Designing a minibinder against a TcmI family polyketide cyclase

The site on the TcmI family type II polyketide cyclase from Streptomyces triticagri posed a mixed chemical problem. Hydrophobic side chains on its strands lay alongside charged helices and a loop rich in proline and serine. A binder had to cover the nonpolar surface while finding partners for any polar groups it took away from water. All structures and effects on binding described here came from calculation, not experiment.

Target sequence: MPPRQPPGQRPGNRVVIVAKIKPGAEESVAGVFADSDATSLPKDIGVRERSLFALNDLYVHIVDFEHDARDAMKIAQQQSGFTDISRRLDPFITPYSPDWSSPADAMASRFYHWHVRD

Starting binder, 93 residues: SEIERAAEIAREVLDEVAREEGLTVLSSRIVSIHNGLVKIYAVFELDGEEIYGMNWVPIDSDDPEAVREKARANARKFVRHVLENGDPLGPDV

This is the structural model for those sequences.
Amino acid sequence: MPPRQPPGQRPGNRVVIVAKIKPGAEESVAGVFADSDATSLPKDIGVRERSLFALNDLYVHIVDFEHDARDAMKIAQQQSGFTDISRRLDPFITPYSPDWSSPADAMASRFYHWHVRD
Amino acid sequence: SEIERAAEIAREVLDEVAREEGLTVLSSRIVSIHNGLVKIYAVFELDGEEIYGMNWVPIDSDDPEAVREKARANARKFVRHVLENGDPLGPDV
């Protein structure tokens, strides 16, 4: 069975996003996602868990999906709420590199994975 | 305003580059302009399949030629990513 992606690619059900966050904006960014997470959007997309982390200006956003993350993100991008979240984050979140051309560039690659065996 | 004109140049350039690479442009629209970053939400079509994406274009010049040149390089990177992966674009941050 040929793999759909090589080792070290995006995780199956997990997406890790890295960007810059304006210092002191943690509560504002949490509010954007809290408002969205109170709607049917996370259920419609299949989000199981969302965690936001900040260290100085480093922003890490981890989303665990109930199913395959690629399928979930495809659904998410078609939702009207997707562009609204993007717009509301503008004052607080910026690309980590000026050379990035899309949100896809913000997705971290998993280059090591270990799990306890059953 | 100058930034709005630059953003429209970037949107037009995205359409041009996408077409050059074989995509049909079903729509493209400027979602936001903030601190010189333009976000363009695009829907393309290839072989009967719709492809969605968000192109980020930094604007750091008042010169339309400089804006166009940078937007073109940015759009080529974006469109090639779309074509090579065969998947929808990644999530917004």

Every edit was to the binder and was made on, and compared with, the best design so far.

Design 1 introduced N85L, D87P and P91I, and computed binding went up. In the binder's second helix, L85 gained a backbone hydrogen bond to target R70. In the tail that follows, P87 lay against target K74, giving up the aspartate's salt bridge to R70. P91 had packed against target V15, I17, M73 and M107, whereas I91 only grazed target F33 in this model. These contacts did not readily explain the gain. All three edits were carried forward.

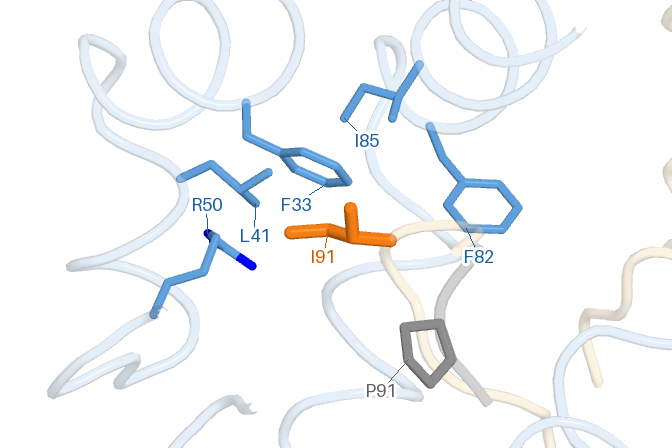
P91I near target F33, L41, R50, F82 and I85, with the old binder overlaid on the new pose; the old side chain is gray, the new one orange and target residues blue. In every panel, a dashed line is a polar contact in that particular model; the discussion ignores those that don't recur across predictions.

Design 2, with H81Q, P88S and D92P, was favored by the calculation. On the second helix, H81 had only brushed target A104, but Q81 hydrogen-bonded to target S101, S102 and D105. A flexible amide that both donates and accepts hydrogen bonds plausibly suited this polar patch. In the tail, S88 settled against target R70, and P92 traded a hydrogen bond to target S86 for packing on I85 while keeping contact with F82. The shares of the three edits could not be separated, and all were kept.

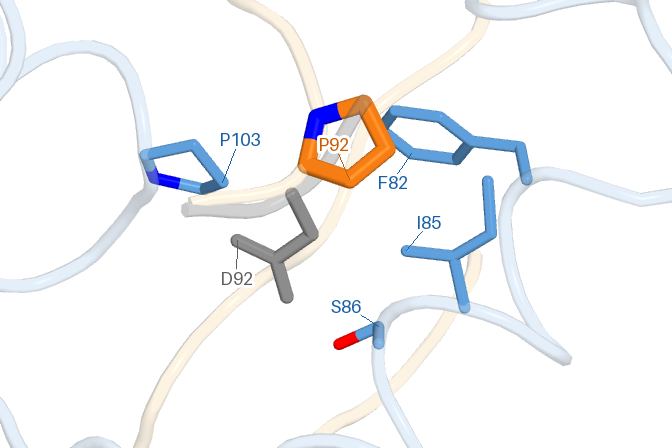
D92P with target F82, I85, S86 and P103.

Design 3 combined R29Y, Y41D and L85G and was predicted to be a weaker binder. Y41, on the second strand, had packed against target F82 and T83 and hydrogen-bonded to the Q77 backbone. D41 instead bonded to target S86 and formed a salt bridge with R87, which perhaps could not repay the loss of the ring. Y29 lost the arginine's hydrogen bond to target T83, and glycine at 85 may have loosened the helix end. Design 2 remained the best design so far.

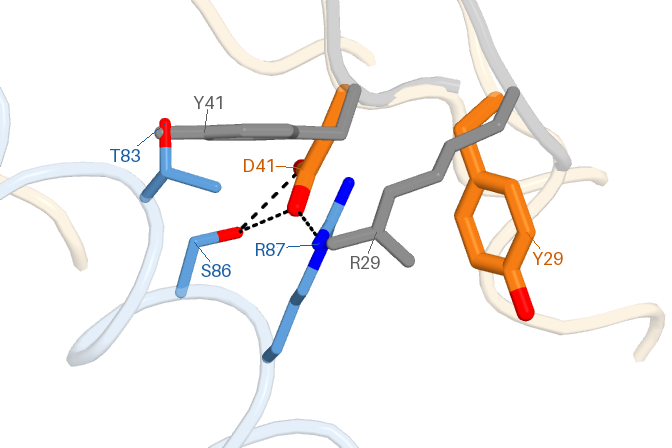
Y41D and R29Y with target T83, S86 and R87, the old binder overlaid on the new pose.

With V31A, N55H and F78I in design 4, computed binding fell sharply. A31, on the first strand, no longer reached target T83. On the third strand, H55 lost the asparagine's hydrogen bond to the target S101 backbone, while on the second helix I78 touched S101 in place of S102. Any of these changes could have contributed, and none was retained.

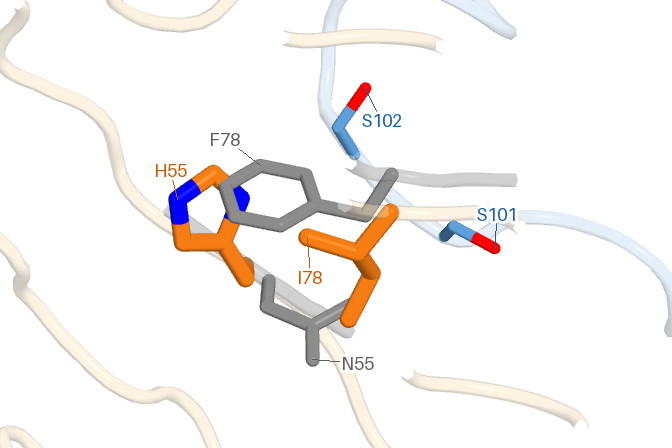
F78I and N55H with target S101 and S102.

The E49D and F78V pair in design 5 was disfavored by the calculation. The shorter D49 lost a marginal contact with target K74. V78, like the isoleucine before it, shifted from target S102 to S101. Binder L37 and W56 also left target P95, and Q81 lost its bond to S101. A small, beta-branched residue may have supported this target loop less well than phenylalanine. Both edits were dropped.

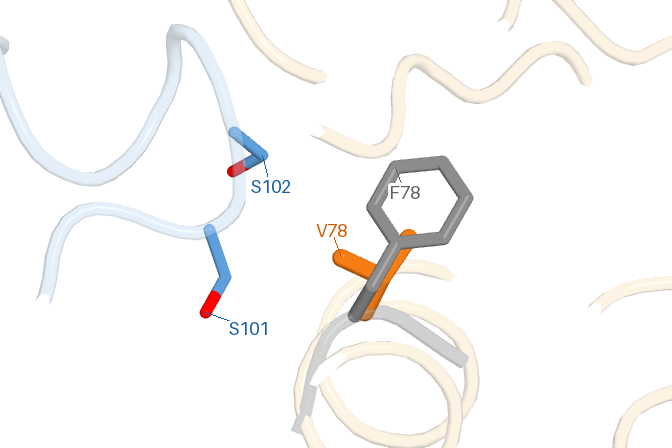
F78V with target S101 and S102.

Design 6 carried K77I, I91T and P92E and was expected to be a much weaker binder. Isoleucine could reproduce neither the salt bridge from K77 to target D105 nor its hydrogen bond to the D99 backbone. I91 had by now nestled among target V15, I17, V63, F65 and M73, of which the smaller, more polar T91 kept only I17. E92 bonded to target S86 but left F82, and the terminal V93 lost its backbone bonds to target Y59 and H61. With both helix and tail disturbed, the design was set aside.

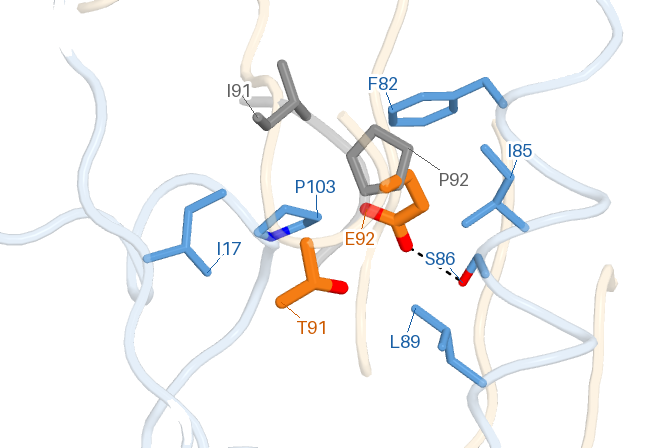
I91T and P92E with target I17, F82, I85, S86, L89 and P103, the old binder overlaid on the new pose.

In design 7, H34Y and P58Q together were predicted to be beneficial. Y34, on the first strand, rested on target D90 and P91 as the histidine had, and Q58, on the third, stayed at the fringe of target P98. Binder F78 added contact with target S101. The larger ring may have covered the target proline better, but the contacts left the gain largely unexplained. This became the best design so far.

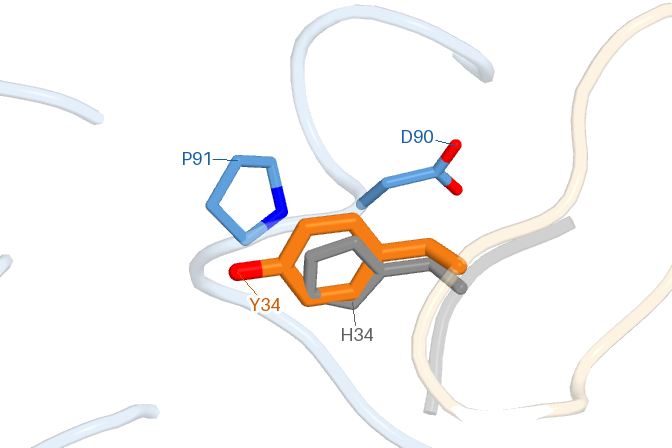
H34Y with target D90 and P91.

Design 8 made the edits S32E and K39R and was strongly disfavored by the calculation. S32 had hydrogen-bonded to target D90 and touched R87, while K39, on the neighboring strand, had formed a salt bridge with D90 and bonded to the S86 backbone. The new complex could not be placed reliably, so its contacts were unknown. Glutamate might have been repelled by D90, or the bulkier arginine might have fitted poorly. Neither was kept.

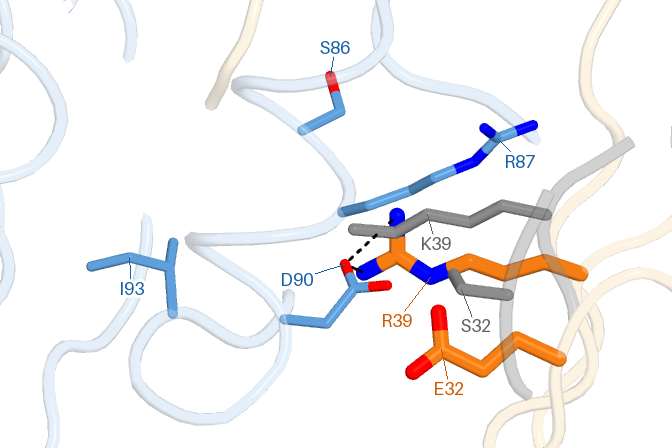
K39R and S32E with target S86, R87, D90 and I93.

K77R and P92N, in design 9, were predicted to be neutral. R77 preserved the lysine's links to target D99 and D105 and added a hydrogen bond to S101, suggesting that either long cation could serve there. N92 still packed on target F82 and I85 and also bonded to the F82 backbone. Against these additions, binder Q81 lost its bond to S101 and I91 slipped off target V63 and F65. Design 7 stayed in place.

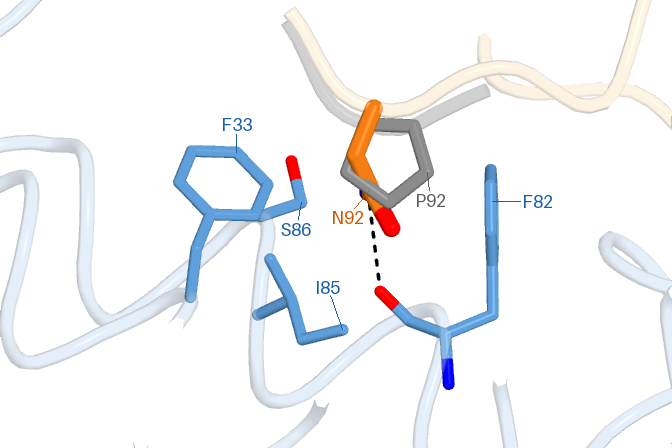
P92N with target F33, F82, I85 and S86.

Computed binding dropped steeply in design 10, which contained L37I, K39N and E49Q. I37 still touched target P95. N39 could bond to target S86 but had no charge to pair with D90, and Q49 lost the salt bridge that E49 had been making to target K74. Removing two ion pairs was a likely cause, although binder I91 also left target I17. The edits were discarded.

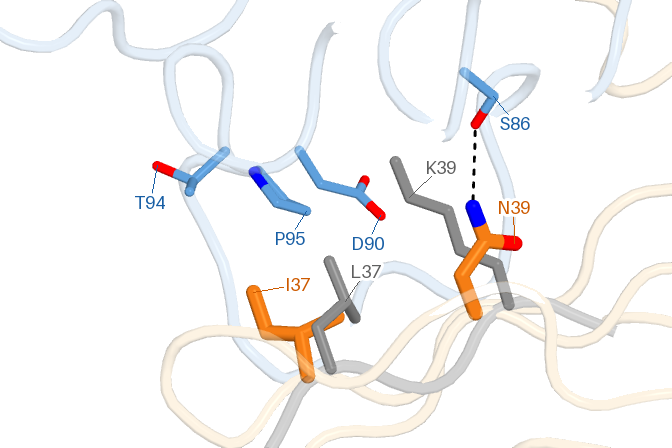
K39N and L37I with target S86, D90, T94 and P95.

Design 11 paired S32D with P92N and was expected to bind far more weakly. D32 put a negative charge beside target D90, where serine had offered a hydrogen bond. N92 made only glancing contacts, and binder Y41 and M54 both came off target F82. Since P92N had been tolerated in design 9, repulsion at position 32 was the likelier cause, in line with the glutamate in design 8. The pair was not adopted.

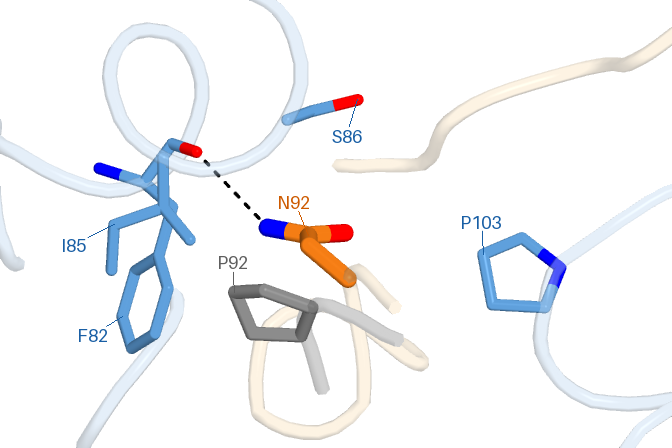
P92N with target F82, I85, S86 and P103.

Design 12, bearing R29I, Q58N and Q81Y, was predicted to be a weaker binder. Positions 29 and 58 had little contact before or after. Y81 packed on target A104 and D105 and kept a hydrogen bond to D105, but those to S101 and S102 were gone. A rigid ring seemed less able than glutamine to satisfy this cluster of polar groups. The best design so far was unchanged.

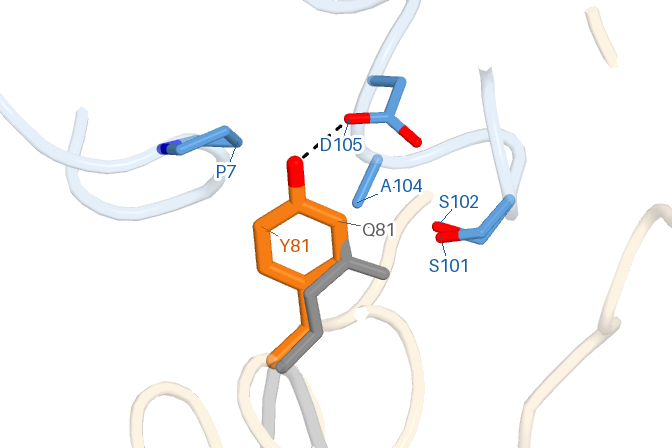
Q81Y with target P7, S101, S102, A104 and D105.

R29Y, P87A and G90I left computed binding about the same in design 13. Y29 stayed at the edge of target T83. A87 lay against target M73, K74 and Q77 without the proline's backbone bond to K74, and I90 replaced glycine's backbone bond to Q77 with packing on Q77 and F82. Binder Y41 and M54 lost F82, so the new packing may simply have displaced the old. These edits were not carried forward.

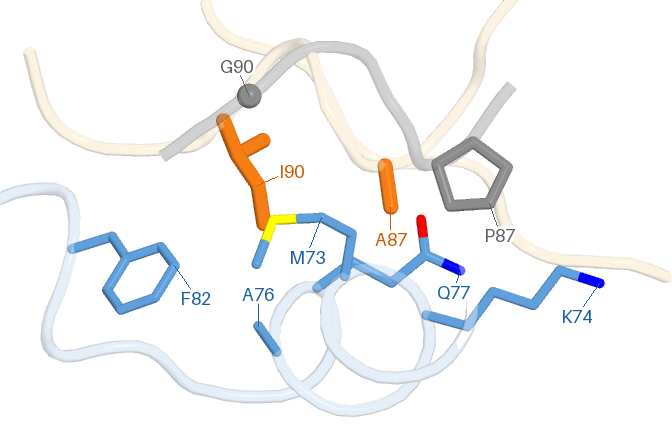
G90I and P87A with target M73, K74, A76, Q77 and F82, the old binder overlaid on the new pose.

For design 14, L37I and F78R were predicted to be highly deleterious. I37 again kept target P95. R78 touched target S102 but not S101, and binder N55 and Q81 both lost their hydrogen bonds to S101. As with isoleucine and valine, the result suggested that the phenyl ring helped seat this loop, though a cost from L37I could not be excluded. Both were rejected.

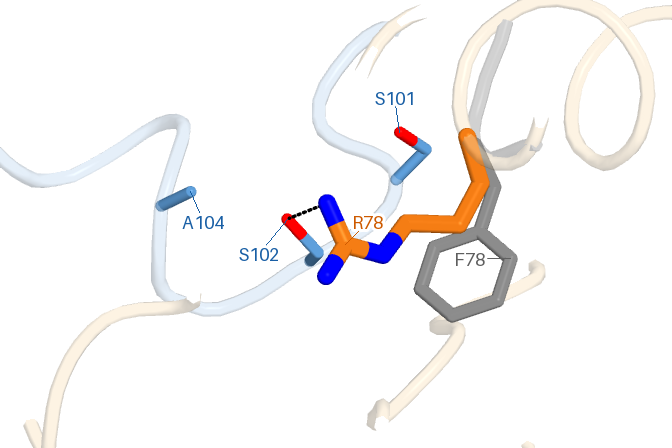
F78R with target S101, S102 and A104.

Design 15 brought V31E, K39S and M54L, and computed binding went down by a large margin. E31 added a hydrogen bond to target T83, but S39 was too short to hold S86 or D90. On the third strand, M54 had spanned target F82, T83 and P103, while the branched L54 reached only P103. The lost salt bridge and thinner packing probably outweighed the new bond, and design 7 stood.

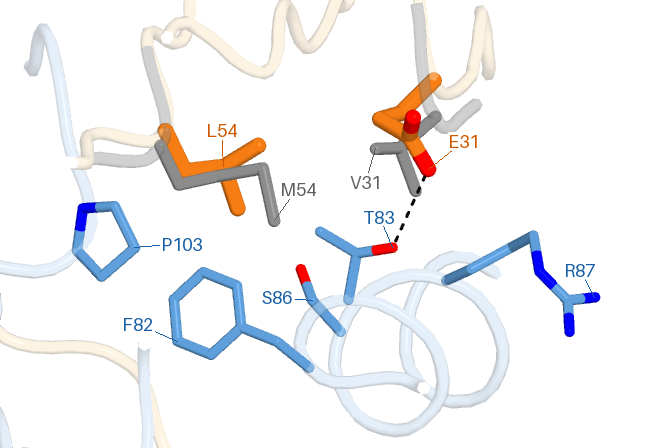
M54L and V31E with target F82, T83, S86, R87 and P103.

The calculation disfavored design 16, made with W56M, K70Y and G90Y. M56, on the third strand, retained the backbone bond to target S101 and packing on W100, S102 and P103, but no longer packed on P95 or S101. The broad tryptophan ring apparently covered this loop better. Y70 gained a bond to the target P98 backbone, and Y90 exchanged a backbone bond to target Q77 for packing on it. None of the three was kept.

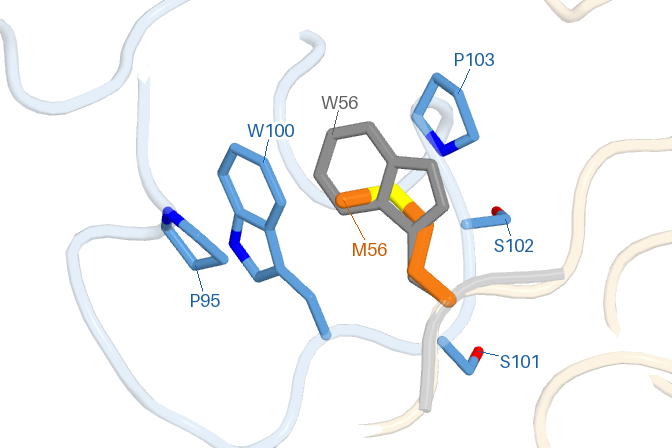
W56M with target P95, W100, S101, S102 and P103.

Design 17, with L37M, Y52E and P92D, was expected to be a considerably weaker binder. M37 stayed on target P95. E52, on the third strand, made a backbone bond to target Q77 but lost the tyrosine's packing on Q78. D92 bonded to target S86 and left F82, as glutamate had, placing its charge near the nonpolar I85 and L89, which may have been costly. These edits were also dropped.

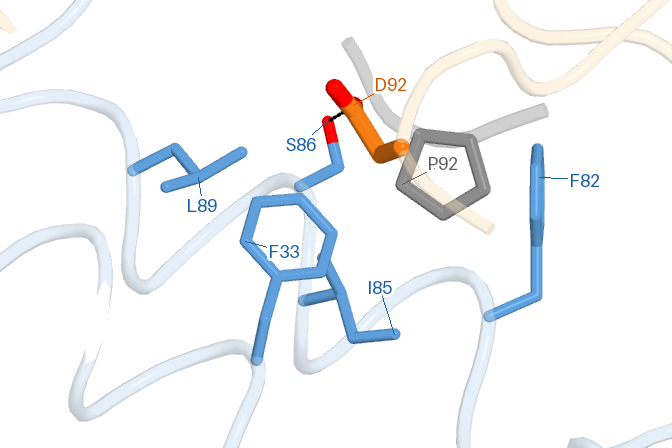
P92D with target F33, F82, I85, S86 and L89.

The best overall was design 7, which carried H34Y, P58Q, H81Q, N85L, D87P, P88S, P91I and D92P. Its interface was modelled with confidence, and its predicted binding was far stronger than that of the starting binder.

Final sequence: SEIERAAEIAREVLDEVAREEGLTVLSSRIVSIYNGLVKIYAVFELDGEEIYGMNWVQIDSDDPEAVREKARANARKFVRQVLELGPSLGIPV

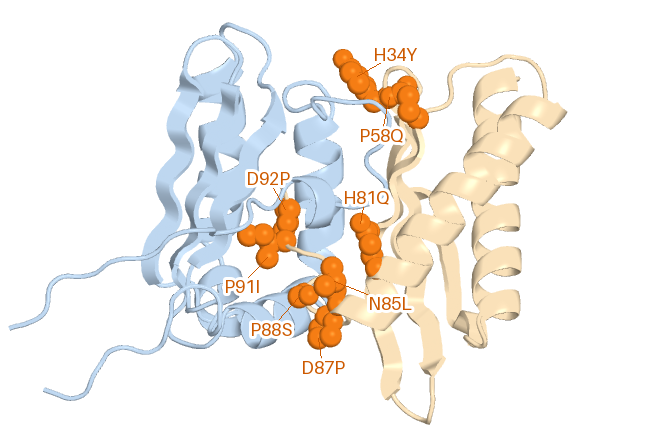
The final complex, with the target pale blue, the binder pale orange and side chains that differ from the start as orange spheres.

Because edits came in groups, the preferences at single positions remained inferences. Around target D90, the predictions favored a small hydroxyl at binder position 32 and lysine at 39, with Y34 resting on target D90 and P91. Along the target's stretch from P95 to D105, they favored aromatic rings at binder 56 and 78, amides at 55 and 81, and lysine or arginine at 77. Against target Q77 to T83, they favored the broad packing of binder Y41, Y52 and M54. In the tail, they favored hydrophobic I91 and V93 against the target's strands and an uncharged residue such as proline at 92. They argued against acids at 32, 41, 52 or 92, against replacing K39 or F78, and against giving up established packing for an extra polar contact.